Substitutions in an antibody Fv against a bacterial DUF4250 protein

The target was a bacterial DUF4250 domain-containing protein: MAFENLSKMDPYILLSMVNMKLRDFDDHDLDSFCATYEINREELEKKLKDAGFEYDPETNQFKYNSL

The starting Fv, numbered sequentially along each of its heavy and light chains, was: VH: EVQLQESGPSLVKPSQTLSLTCSVTGDSITIDLWNWIRKFPGNKLEYMGYIADTGRTYYNPSLESRISITRDTSKNQYYLQLNSVTTEDTATYFCARQDLDDNYMYWGQGTTLTVSS VL: QAVVTQESALTTSPGETVTLTCRSSTGAVTDFYFANWVQEKPDHLFTGLIGGTSRRVPGVPARFSGSLIGDKAALTITGAQTEDEAIYFCALLYYSGFVFGGGTKLTVL

Computed backbone of the complex, before any changes:
Amino acid sequence: MAFENLSKMDPYILLSMVNMKLRDFDDHDLDSFCATYEINREELEKKLKDAGFEYDPETNQFKYNSL
Amino acid sequence: EVQLQESGPSLVKPSQTLSLTCSVTGDSITIDLWNWIRKFPGNKLEYMGYIADTGRTYYNPSLESRISITRDTSKNQYYLQLNSVTTEDTATYFCARQDLDDNYMYWGQGTTLTVSS
Amino acid sequence: QAVVTQESALTTSPGETVTLTCRSSTGAVTDFYFANWVQEKPDHLFTGLIGGTSRRVPGVPARFSGSLIGDKAALTITGAQTEDEAIYFCALLYYSGFVFGGGTKLTVL
């Protein structure tokens, strides 16, 4: 399953999956998304942040964080 | 319009290193994921790995000991190296762009490489 | 390793609707498998059709659609045309990356 082991998932594939699902849920935020799919939000955000992406609540998307 | 073109030798001897180039036109390789995929005789496709916009790489675990994907952003090219090839590495090799926003896959034209003594 | 299974061959006629399926050995296919559909025509001409289960690649004819049907991913061609004769591969996303099915040879007679 795609979310069965977040620590092993490729972060760019994970980014694509999450951002696509967040776009599909026009009125859902990240908390709602994580609750729906039984994802630990903190673990997800850490995984993507380690790859350079942070959640932007204005766009409801993870965005590249220019460092 | 994005175009991808594979190039490299068509024949490599066993135990040598396979080296291929993907030349990209129409968009920068500093955006999205840039994959290598191969098709064996008999219609079996294998995902090999990618190099991302940041230069980070991912490799299929089955190949991790032998594969290297690199790039040259000034040439808008990325590269595949596969070490210690055998006849089982005979395949058609494709480069492919994977769009991060919508997960679209855009394929190159493919190049057939034979491993034979 | 997970196995992705497709029909080996299907035959249809021009104007008919045909559905190709894509099954995972690990269980029911959900949106999180990120199903991709790719068409292969002679001389290794690979064209991406569908990404993320149902998202049609720009420029792909509207007769191609992707969906989930029961426990499988599906590619439906509504009003098949003779030029749709091809091999169709699906790919499903696992933690180890995409795994491709064996391909379905579609014949249009």
């Amino acid at each position: 399953m795609a979310f069965e082991n977040l620590s092993k998932m490729d972060p760019y594939i994970l980014l694509s999956m999450v951002n696509m699902k967040l776009r599909d849920f026009d009125d859902h935020d990240l908390d709602s998304f994580c609750a729906t799919y039984e994802i630990n939000r903190e673990e997800l955000e850490k995984k993507l942040k380690d790859a350079g992406f942070e959640y932007d609540p204005e766009t409801n998307q993870f965005k590249y964080n220019s460092l | 319009e994005v175009q991808l073109q594979e190039s490299g030798p068509s024949l490599v001897k066993p135990s040598q290193t396979l080296s291929l180039t993907c030349s990209v036109t129409g968009d920068s390789i500093t955006i999205d994921l840039w994959n290598w995929i191969r098709k064996f005789p008999g219609n079996k496709l294998e995902y090999m790995g990618y190099i991302a916009d940041t230069g980070r790489t991912y490799y299929n675990p089955s190949l991790e000991s032998r594969i290297s994907i690199t790039r040259d952003t000034s040439k808008n090219q990325y590269y595949l190296q596969l070490n210690s090839v055998t006849t089982e590495d005979t395949a058609t090799y494709f480069c492919a762009r994977q769009d991060l926003d919508d997960n679209y896959m855009y394929w190159g034209q493919g190049t057939t490489l034979t491993v034979s003594s | 390793q997970a196995v992705v299974t497709q029909e080996s061959a299907l035959t249809t006629s021009p104007g008919e609707t045909v559905t190709l399926t894509c099954r995972s050995s690990t269980g029911a296919v959900t949106d999180f498998y990120f199903a991709n559909w790719v068409q292969e025509k002679p001389d290794h001409l690979f064209t991406g059709l569908i990404g993320g289960t149902s998202r049609r690649v720009p420029g792909v004819p509207a007769r191609f659609s992707g969906s989930l049907i029961g426990d499988k991913a599906a590619l439906t061609i509504t009003g098949a045309q003779t030029e749709d004769e091809a091999i169709y591969f699906c790919a499903l996303l696992y933690y180890s990356g995409f795994v491709f099915g064996g391909g379905t040879k579609l014949t249009v007679l």

Nothing was measured in a laboratory, and every structure and effect described here is a computed prediction.

The first step paired heavy A52R in CDR-H2 with heavy D102N in CDR-H3, and predicted affinity fell. One substitution added a bulky positive side chain and the other removed a negative charge. Neither the starting Fv nor the variant could be placed reliably on the target, so contacts offered no explanation. The starting Fv remained the parent, the best design so far and the basis for the next step.

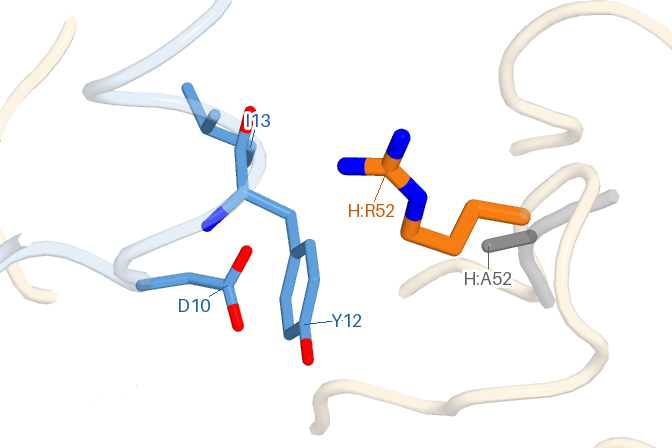
Heavy A52R near target D10, Y12 and I13, with the old binder laid onto the new pose, the old side chain gray, the new one orange and target residues blue. The close-ups each come from a single predicted structure, whose polar contacts are dashed; some don't hold up in repeat predictions, and the text doesn't count them.

Heavy L100F and heavy D102E, both in CDR-H3, were together disfavored by the calculation. Each enlarged a side chain while keeping its hydrophobic or acidic character. The binding mode stayed uncertain, and the pair was dropped.

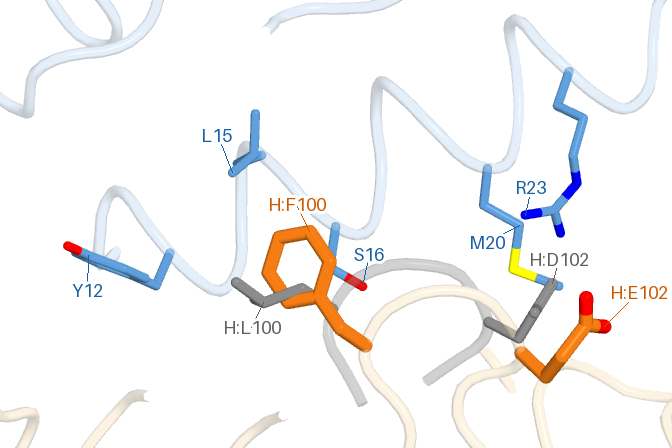
Heavy L100F and D102E with target Y12, L15, S16, M20 and R23.

In CDR-L2, light G52L with light R55G was predicted to diminish binding. Moving a glycine can alter a loop's flexibility, and a positive charge was also lost, but without a dependable pose neither could be blamed. The parent was retained.

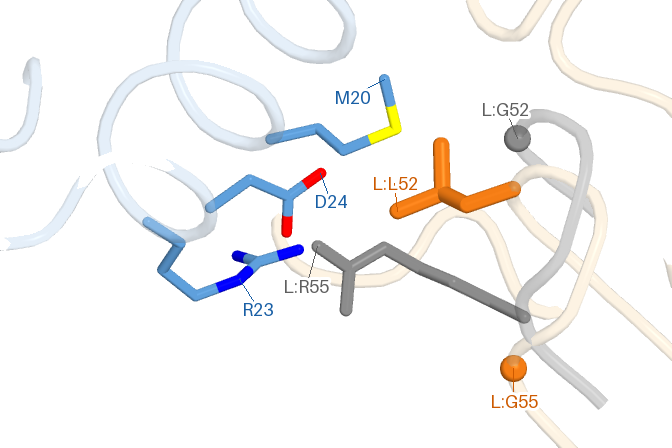
Light R55G and G52L with target M20, R23 and D24.

Step four combined heavy Y58G in CDR-H2 with light F32G in CDR-L1 and left predicted affinity about the same. Removing these aromatic rings revealed little about their roles, since the complex was still poorly defined. Neither substitution was kept.

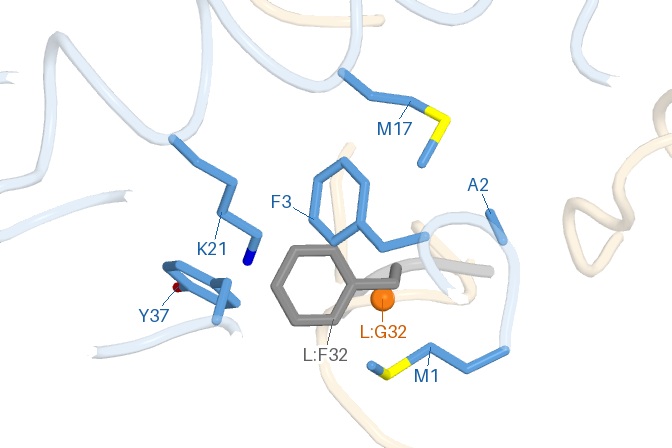
Light F32G with target A2, F3, M17, K21 and Y37.

Heavy D53E in CDR-H2 and light D31N in CDR-L1 were computed to be unfavorable as a pair. They lengthened one acidic side chain and neutralized another, again with no trustworthy contacts to interpret. The parent stood.

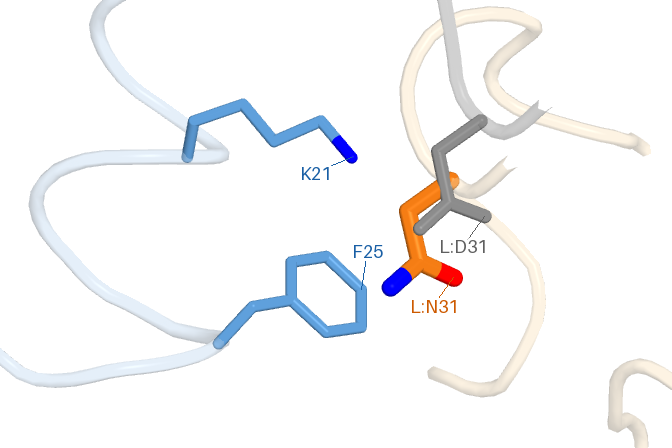
Light D31N with target K21 and F25.

With heavy R56H alone, in CDR-H2, predicted affinity rose. A credible pose emerged, in which H56 lay against target Y12. A compact imidazole ring plausibly suited the tyrosine better than a long, charged arginine did. This variant became the parent.

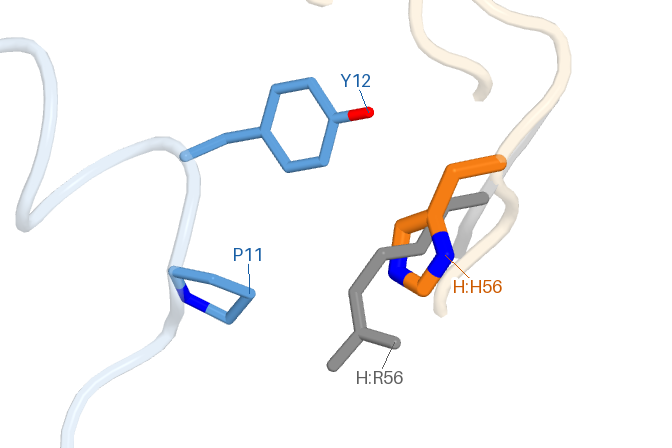
Heavy R56H with target P11 and Y12.

Heavy I31L in CDR-H1, together with heavy T57K in CDR-H2, was predicted to stabilize the complex. I31 had touched target F53 and Y64, whereas L31 kept F53 but left Y64. Position 57 made no consistent contact as either threonine or lysine. The contacts therefore did not account for the gain, and both substitutions were carried forward.

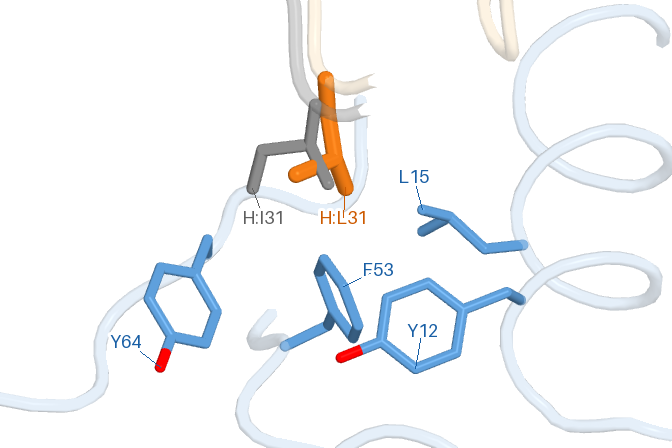
Heavy I31L with target Y12, L15, F53 and Y64.

Step eight introduced heavy L31I and heavy L33Y in CDR-H1, and predicted affinity fell sharply. L31 had rested on target F53 and L33 on target Y12, but the variant had no reliable pose at all. Because isoleucine at 31 had been compatible with a pose earlier, crowding by the larger tyrosine at 33 was the likelier cause, though it was not tested alone. Both were discarded.

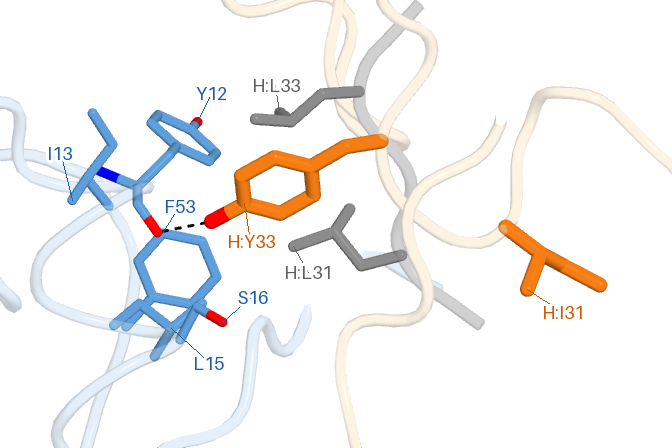
Heavy L33Y and L31I with target Y12, I13, L15, S16 and F53.

The calculation disfavored heavy L31V with heavy D102Y. The shorter valine no longer reached target F53, and Y102 merely leaned on target R23, where aspartate had formed a salt bridge. Heavy T54 and L100 also lost touch with target Y12, while heavy Y50 gained it. Lost hydrophobic reach and lost charge pairing could each have contributed, and the parent was unchanged.

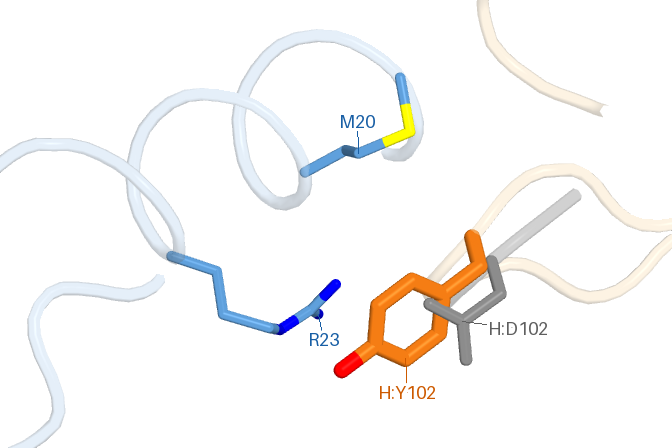
Heavy D102Y with target M20 and R23.

On its own, heavy L100R was predicted to destabilize the complex. L100 had nestled against target Y12 and S16, with its backbone hydrogen-bonded to S16. Arginine touched Y12 and L15 but gave up S16. Heavy L31 also left target F53 and heavy T54 left Y12, although heavy Y50 moved onto Y12. A long, charged side chain apparently fitted this largely nonpolar patch poorly, so leucine stayed.

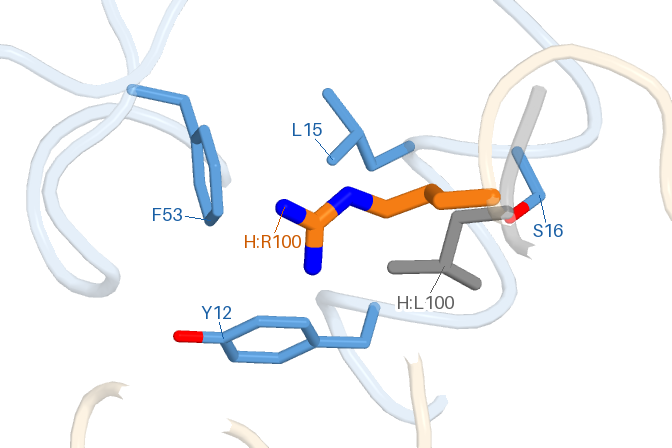
Heavy L100R with target Y12, L15, S16 and F53.

Light L93I and light S96R, both in CDR-L3, were predicted to boost binding. I93 held on to target I13 but lost leucine's contact with M17. Whereas S96 had made no lasting contact, R96 reached target D10 and donated a hydrogen bond to the backbone of target K8. Neighboring light Y95 gained a main-chain hydrogen bond with the backbone of D10. Closer engagement of this target loop may have explained the gain, and the pair entered the parent together.

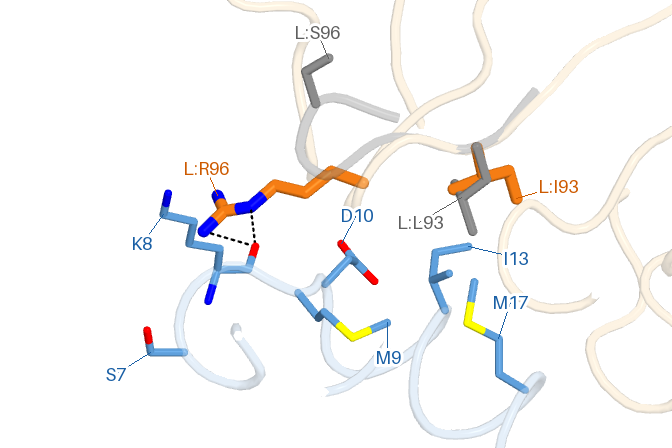
Light L93I and S96R with target K8, M9, D10, I13 and M17.

Step twelve brought heavy L100F and light R55K, which were computed to be strongly unfavorable. F100 kept target Y12 and the backbone hydrogen bond to S16, but its packing shifted from S16 to L15. Like arginine, K55 touched target M20, formed a salt bridge with D24 and sat near the like-charged R23. Elsewhere, light Y95 lost its hydrogen bond to target N5, while heavy H56 gained contacts with D10 and P11. These modest shifts did not explain so large a drop. Neither substitution was adopted.

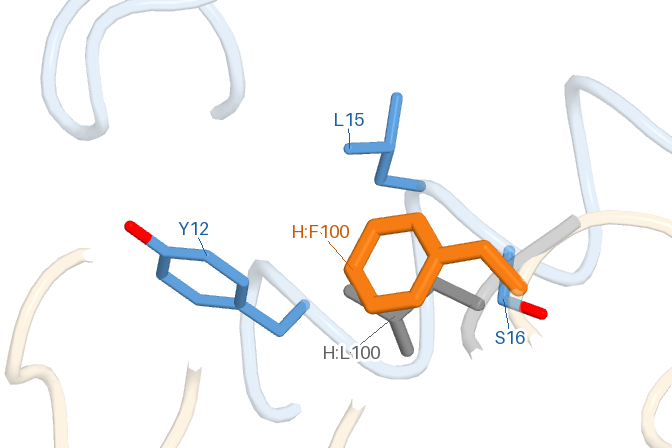
Heavy L100F with target Y12, L15 and S16.

Heavy T54R in CDR-H2 with light F32D in CDR-L1 was favored by the calculation. T54 had touched target Y12 and Y64, with a hydrogen bond to Y12. Arginine left Y12, lay along Y64 and L67, and hydrogen-bonded to both the side chain and backbone of N65. Heavy L31 and D53 also gained Y64, with L31 leaving Y12.

In the light chain, F32 had contacted target A2, F3, K21 and Y37. D32 instead touched M17 and formed a salt bridge with K21, replacing the one made by light D31. Arginine's reach and aspartate's charge both seemed to suit their surroundings, but their effects were not separated. This variant became the parent.

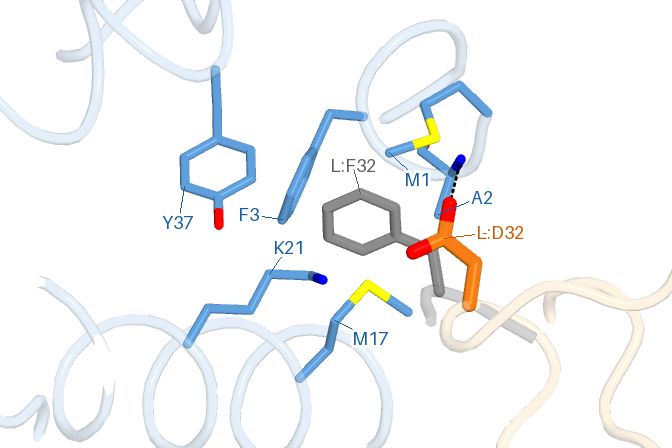
Light F32D with target A2, F3, M17, K21 and Y37.

When heavy R54T was combined with heavy Q98I in CDR-H3, predicted affinity fell. Threonine recovered target Y12 but surrendered N65 and L67. Heavy L31 and D53 lost target Y64, and light D32 lost M17. Q98 had only grazed target I13, and isoleucine found no stable partner. The result was consistent with a useful role for R54, although Q98I could also have been costly. The parent was kept.

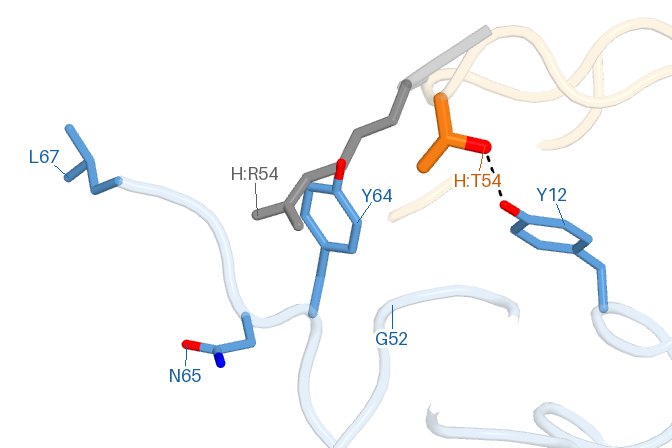
Heavy R54T with target Y12, Y64, N65 and L67.

Heavy Q98I with light I93L was predicted to diminish binding. I98 again made no persistent contact, and L93 touched target I13 as isoleucine had. The other differences lay farther away: light D32 lost M17 and its salt bridge with K21, and heavy R54 lost a hydrogen bond to N65. New hydrogen bonds from heavy D53 to target Y12 and Y64, and from heavy H56 to D10, apparently did not compensate. Both variants containing Q98I fared worse, which cast suspicion on it without isolating it. The pair was dropped.

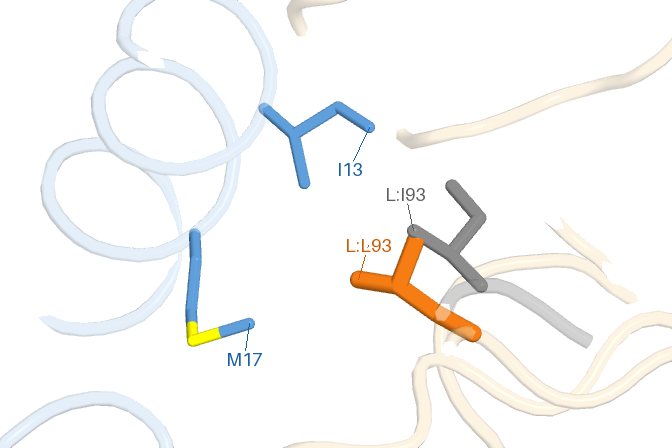
Light I93L with target I13 and M17.

The best design was thus the one from step thirteen, carrying heavy I31L, T54R, R56H and T57K with light F32D, L93I and S96R. Its predicted affinity was far above that of the starting Fv, and its interface was modelled with confidence.

Its sequence was: VH: EVQLQESGPSLVKPSQTLSLTCSVTGDSITLDLWNWIRKFPGNKLEYMGYIADRGHKYYNPSLESRISITRDTSKNQYYLQLNSVTTEDTATYFCARQDLDDNYMYWGQGTTLTVSS VL: QAVVTQESALTTSPGETVTLTCRSSTGAVTDDYFANWVQEKPDHLFTGLIGGTSRRVPGVPARFSGSLIGDKAALTITGAQTEDEAIYFCALIYYRGFVFGGGTKLTVL

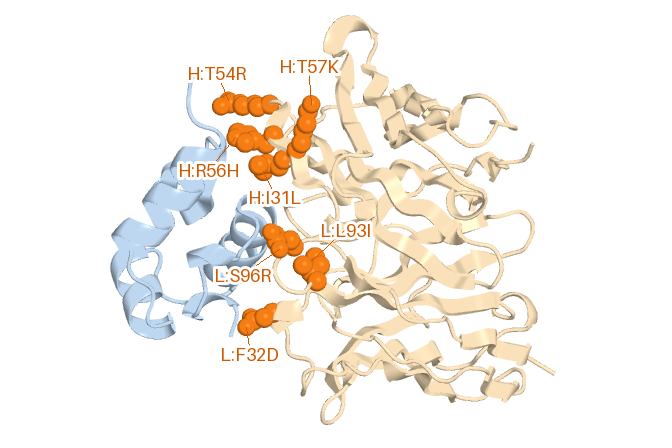
The whole final complex, with the target pale blue, the binder pale orange and side chains that differ from the start as orange spheres.

Overall, the predictions favored moderately sized side chains around target Y12, supplied by heavy L33, A52, H56 and L100, with H56 also forming a hydrogen bond. Beside these, leucine at heavy 31 covered target F53 and Y64, and arginine at heavy 54 reached N65 and L67. Nonpolar light I93 and F34 covered target I13, S16, M17 and M20. The target loop from N5 to D10 was held by side chains combining bulk with polar groups, namely light Y95, light R96 and heavy Y50. Complementary charges completed the modelled interface, with acids at heavy 102 and light 32 facing target R23 and K21, and arginine at light 55 facing D24.

The clearest substitution to avoid, by these predictions, was arginine at heavy 100. The calculation also disfavored aromatics at heavy 33 or 100, valine at heavy 31, isoleucine at heavy 98, and replacement of heavy D102 or light R55, although each of these was tried only alongside another substitution.